Substitutions in a minibinder against a head-tail adaptor protein

The target is the head-tail adaptor protein from Pseudonocardiaceae.

Target sequence: MRALATCRASLFRGYTTDPHTGDEMPSTEPVGTPFPAAIDERESRVWDSSTQTPRVVRVIRCTVPSTLEVEIGDRLRDDTNGETFTVQLVTRPRAPAGHRPETVLELRRVG

Starting binder: SFLRRARRILIQMHEEYERRKGGVEMLDLEGQSARFRVEDENGKIHEFDIHLLNDDGSMIMRVDNADPDDPVMEEIFLAFGRIFQSILNQ

None of these binders has been made or assayed, so every structure and every effect on binding is a computed prediction.

The first candidate changes the binder's His51 to Tyr in strand 3 and Arg62 to Tyr in strand 4, and predicted affinity falls. Tyr51 still rests on target Leu89 and also reaches Thr91. Tyr62 keeps target Val46, but loses the arginine's packing against Ser44 and Val59 and trades a salt bridge with Glu106 for a hydrogen bond. Those losses may be responsible, though the two effects cannot be separated. The starting design remains the parent.

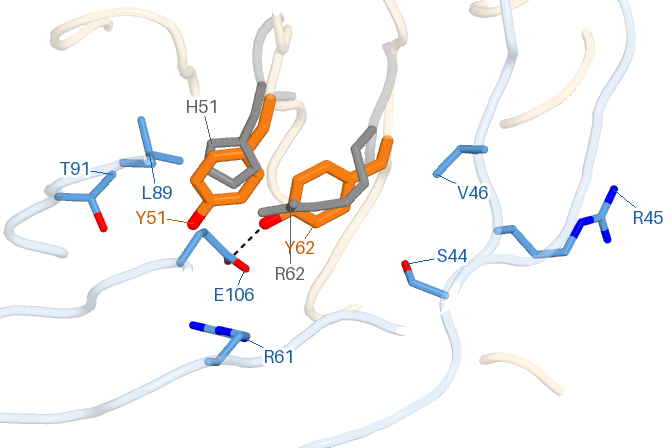
Binder Arg62 to Tyr and His51 to Tyr, with old side chains gray, new ones orange, and target residues including Ser44, Val46, Leu89, Thr91 and Glu106 blue. Throughout, dashed lines are the polar contacts of just the one model drawn; only those that persist from model to model count as bonds in the text.

Lengthening binder Asp64 to Glu, in strand 4, leaves predicted affinity about level. The glutamate keeps the hydrogen bond to target Ser44 and adds a salt bridge with Arg61, but the extra pairing brings no evident benefit, and Asp64 stays.

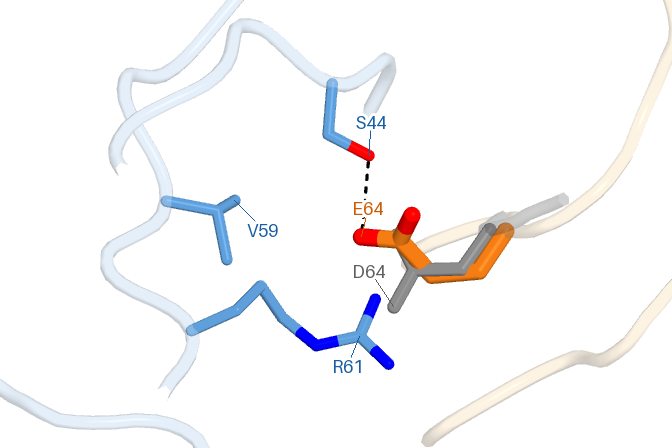
Binder Asp64 to Glu, with target Ser44, Val59 and Arg61.

With Ser33 to Thr in strand 2 and Arg62 to Glu, the binder's predicted affinity rises sharply. Thr33, like the serine, only grazes target Leu89 and Thr91. Glu62 gives up target Val59 and the bridge to Glu106, now an unfavorably close like charge. In return it hydrogen bonds to target Ser44 and pairs with Arg61, while still packing against Ser44 and Val46. The charge reversal probably matters most, since it complements Arg61, although neither substitution is tested alone here. This candidate becomes the parent.

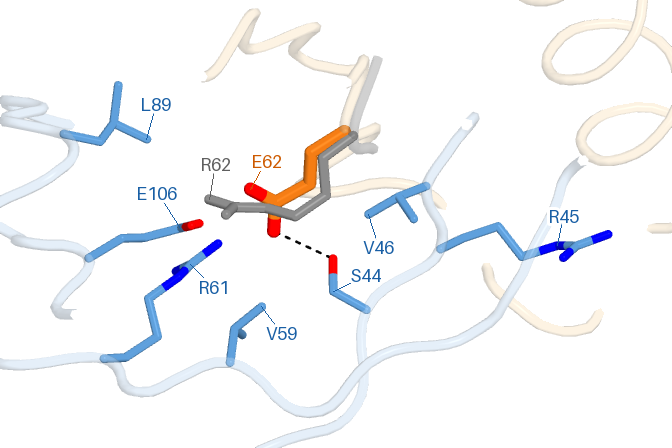
Binder Arg62 to Glu, among target Ser44, Val46, Val59, Arg61 and Glu106.

Changing Asp55 to Ser in strand 3 and Ser58 to Pro in strand 4 is expected to give a much weaker binder. Ser55 loses the aspartate's salt bridge with target Arg108. Pro58 presses on target Ser50, which the serine only brushed, but proline lacks a backbone amide hydrogen and may distort the strand that pairs with the target. Either could be costly, and neither is kept.

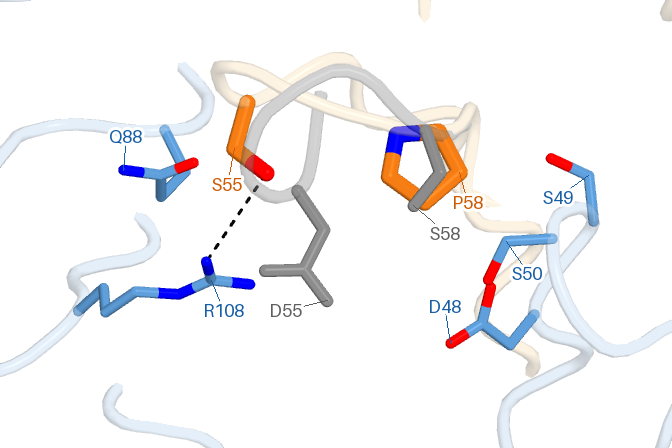
Binder Ser58 to Pro and Asp55 to Ser, with target Ser49, Ser50, Gln88 and Arg108.

Predicted affinity falls steeply with Gly81 to Trp in the binder's helix 2. The glycine lies just within reach of target Trp47, and with tryptophan there the complex can no longer be modelled reliably. A plausible reading is that there is no room for so large a ring. Gly81 stays.

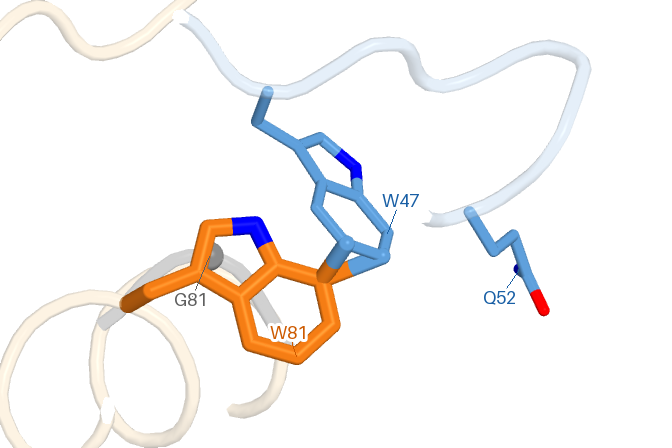
Binder Gly81 to Trp, with target Trp47 and Gln52.

A candidate carrying Gln32 to Asn in a loop and Ile60 to Val in strand 4 is expected to be a weaker binder. Gln32 hydrogen bonds to the backbone of target Gln88 and leans on Leu89, whereas asparagine, one carbon shorter, scarcely reaches either. Val60 gains packing against target Val46, which suggests that the shortened amide is the liability. The parent is unchanged.

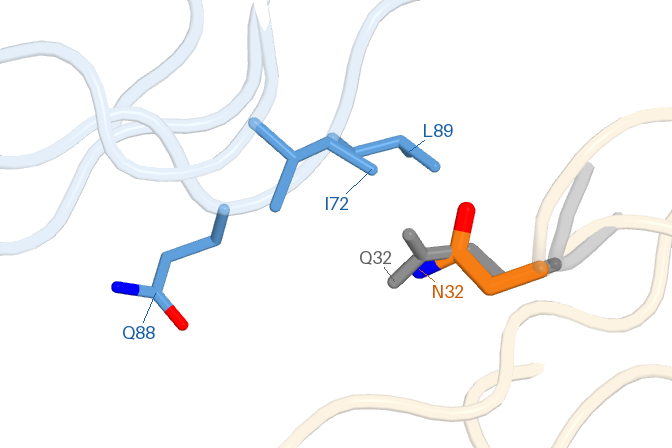
Binder Gln32 to Asn, with target Ile72, Gln88 and Leu89.

Next come Lys21 to Phe in the binder's helix 1 and Ser58 to Glu, and predicted affinity rises. Position 21 has no lasting contact with the target before or after, and Glu58 loses even the serine's glancing approach to target Ser49 and Ser50. The contacts do not explain the gain. Both substitutions pass into the new parent.

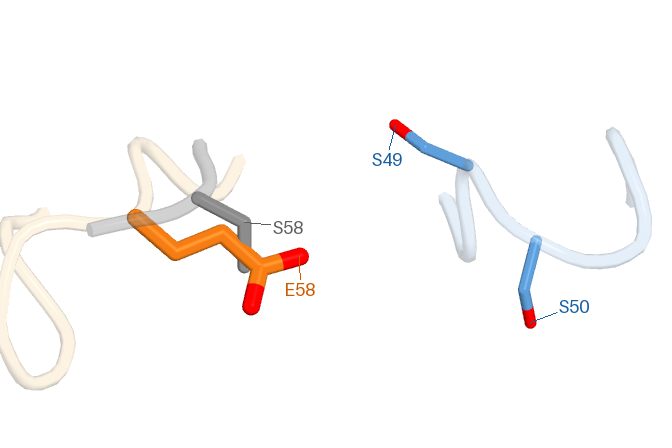
Binder Ser58 to Glu, with target Ser49 and Ser50.

On changing binder Leu3 to Val, in helix 1, predicted affinity falls. Leucine makes a hydrophobic contact with target Ile72 that valine seems too short to maintain, and valine is also less suited to a helix. Leu3 is retained.

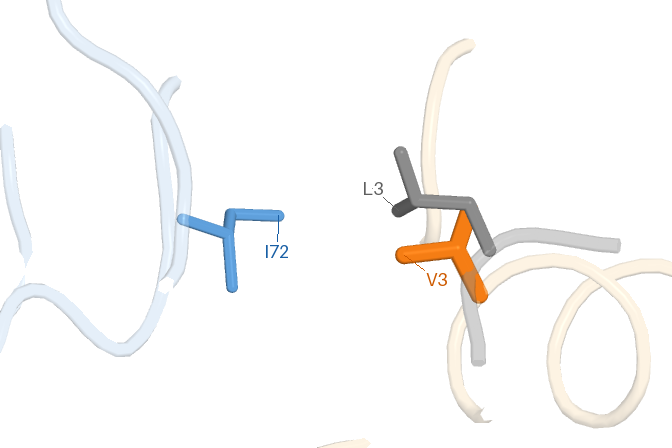
Binder Leu3 to Val, with target Ile72.

Asp56 to Gln, in a binder loop, makes little difference to predicted affinity. A salt bridge with target Arg108 dwindles to a marginal contact, perhaps tolerated because binder Asp55 also pairs with that arginine. The substitution is not carried forward.

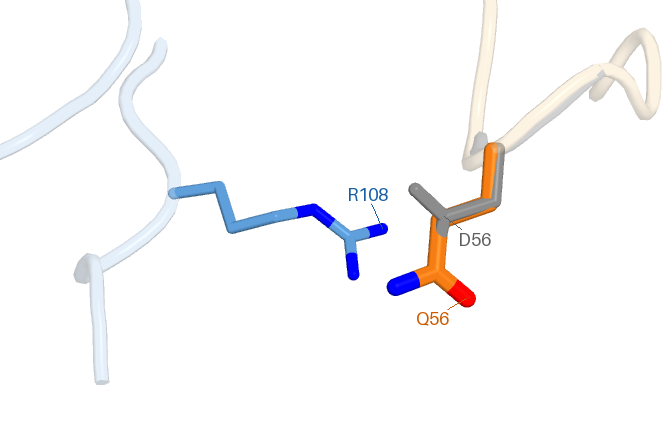
Binder Asp56 to Gln, with target Arg108.

The candidate with Glu74 to Tyr, in helix 2, is expected to be a stronger binder. It gives up a salt bridge with target Arg45 and instead packs against target Pro54. Aromatic rings sit well on proline, and that contact may be worth more than a charge pair competing with water. This is now the parent.

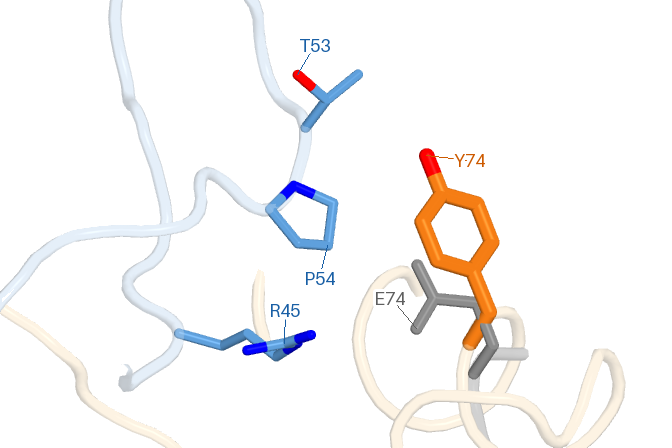
Binder Glu74 to Tyr, with target Arg45, Thr53 and Pro54.

Predicted affinity holds about steady with Pro68 to Glu in a binder loop. The proline hardly meets target Arg45, while the glutamate lies against it and forms a salt bridge. Pairing with this arginine again appears to be worth little, and the parent keeps Pro68.

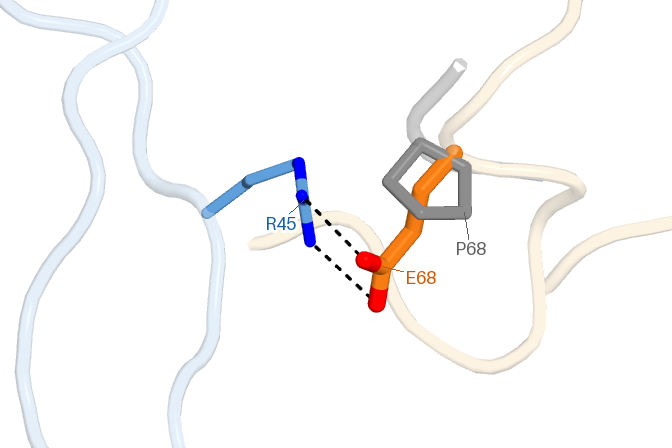
Binder Pro68 to Glu, with target Arg45.

When binder Asp55 to Thr is combined with Met61 to Ser in strand 4, predicted affinity falls. Thr55 touches target Arg108 but cannot form the salt bridge. Ser61 preserves the backbone hydrogen bond with target Trp47 but loses the methionine's packing against it. Either loss could account for the decline, and both substitutions are dropped.

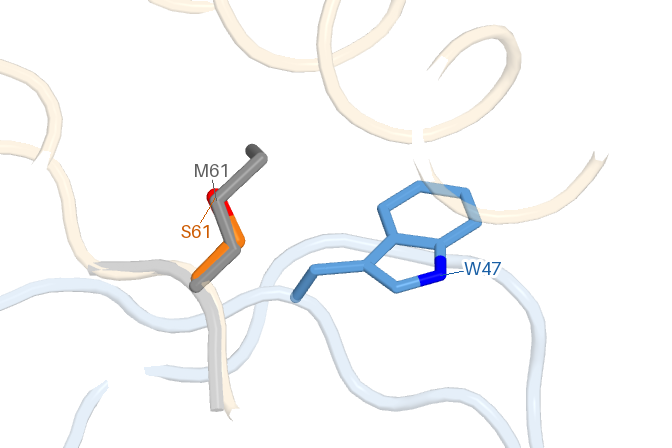
Binder Met61 to Ser, with target Trp47.

Pro68 to Ile, together with Leu78 to Ile in helix 2, yields a binder expected to be about as strong as the parent. Ile68 gains packing against target Arg45, and Ile78 keeps the leucine's contact with target Pro54 while also reaching Trp47. Both positions seem to tolerate isoleucine without clear profit, so the parent stands.

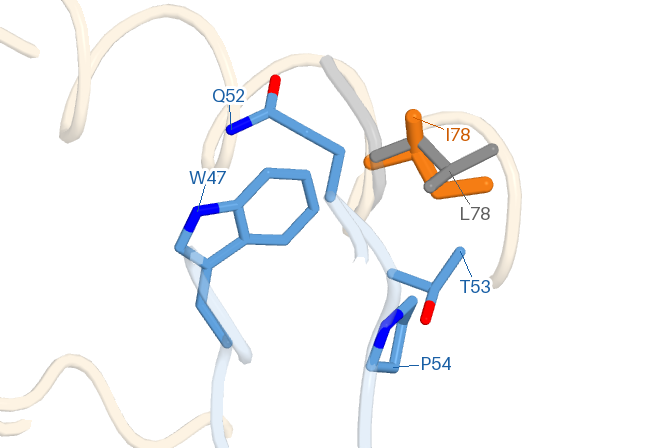
Binder Leu78 to Ile, with target Trp47, Gln52, Thr53 and Pro54.

The pair Val63 to Gln in strand 4 and Phe84 to Tyr in helix 2 is expected to make a far weaker binder. In the parent, Val63 shares a backbone hydrogen bond with target Arg45, and Phe84 lies against target Trp47. The candidate has no trustworthy modelled placement, so its contacts are unknown. Added polarity at either hydrophobic position might upset the packing. Neither substitution is adopted.

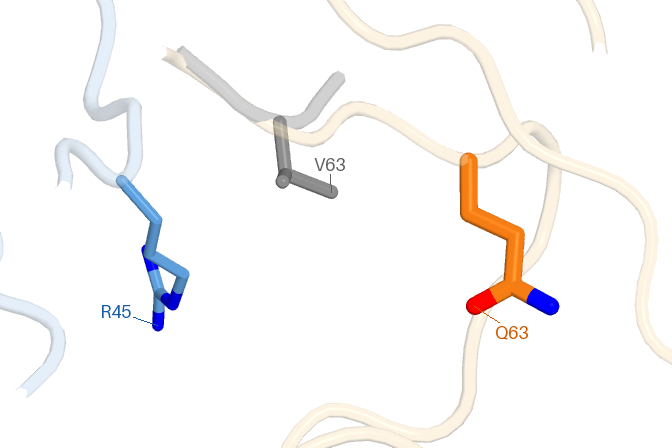
Binder Val63 to Gln, superimposed on the parent's pose, with target Arg45.

Binder Thr33 to Val with Phe84 to Ala brings a large fall in predicted affinity. Val33 packs against target Leu89, which the threonine only skimmed, but Ala84 loses the phenylalanine's contact with target Trp47. Binder Leu3 and Gln32 also leave target Ile72, and Gln32 loses its hydrogen bond to target Gln88. Removing the ring is a likely cause, though Val33 may disturb its neighbor Gln32. The parent is retained.

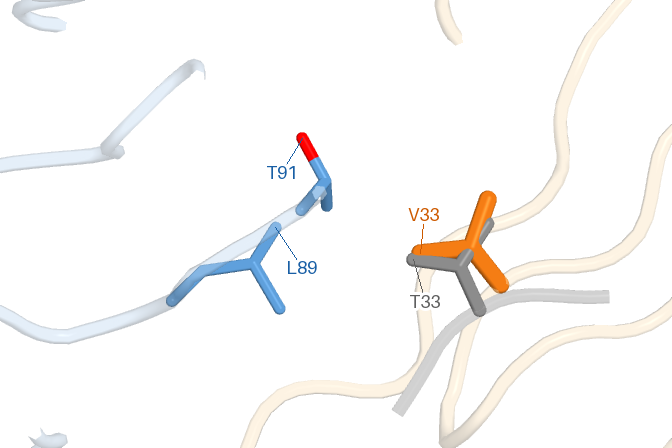
Binder Thr33 to Val, with target Leu89 and Thr91.

With Glu62 to Tyr alone, the candidate is expected to be a much weaker binder. Tyrosine keeps target Val46 and replaces the repulsion with Glu106 by a hydrogen bond, but forfeits the Arg61 salt bridge and the hydrogen bond and packing with Ser44. More distant contacts, including binder Leu3 with target Ile72, go too. Engaging Ser44 and Arg61 from this side chain apparently matters more than accommodating Glu106, and Glu62 stays.

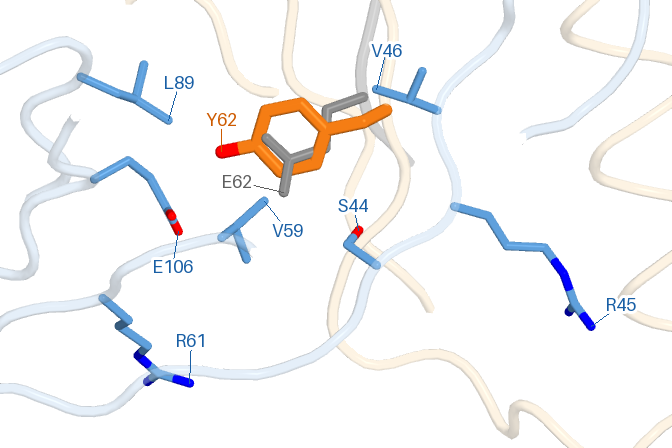
Binder Glu62 to Tyr, among target Ser44, Val46, Arg61 and Glu106.

The best design overall carries Lys21 to Phe, Ser33 to Thr, Ser58 to Glu, Arg62 to Glu and Glu74 to Tyr. It is expected to be a much stronger binder than the starting design, and its interface is modelled with confidence.

Final binder: SFLRRARRILIQMHEEYERRFGGVEMLDLEGQTARFRVEDENGKIHEFDIHLLNDDGEMIMEVDNADPDDPVMYEIFLAFGRIFQSILNQ

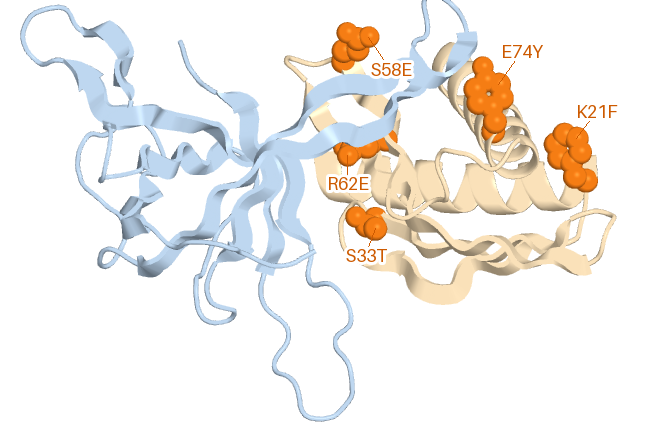
The final complex, with the target pale blue, the binder pale orange and side chains that differ from the start as orange spheres.

Against this target, the predictions favor a binder strand that pairs, through the backbone at positions 61 and 63, with target Trp47 and Arg45. Between them, binder position 62 does best with glutamate, reaching target Ser44 and Arg61. They also favor hydrophobic and aromatic cover for the target's Trp47 and Pro54: binder Met61 and Phe84 on the tryptophan, Tyr74 and Leu78 on the proline, and Phe77 across both, with Gln85 hydrogen bonding to the tryptophan. Farther out, the preferred binder has leucine at 3 for target Ile72, glutamine at 32 for the backbone of target Gln88 and Val90, and aspartate at 55 for target Arg108. The evidence for binder positions 32, 55, 61 and 84 comes only from paired substitutions, and that for 77 and 85 only from modelled contacts.

In the binder, the predictions argue against tyrosine at 62, tryptophan at 81 and valine at 3, and more tentatively against proline at 58, a polar side chain at 63 or replacing Phe84. Extra salt bridges from positions 64 and 68 bring no clear predicted gain, so where a charge sits appears to matter more than how many pairs it forms.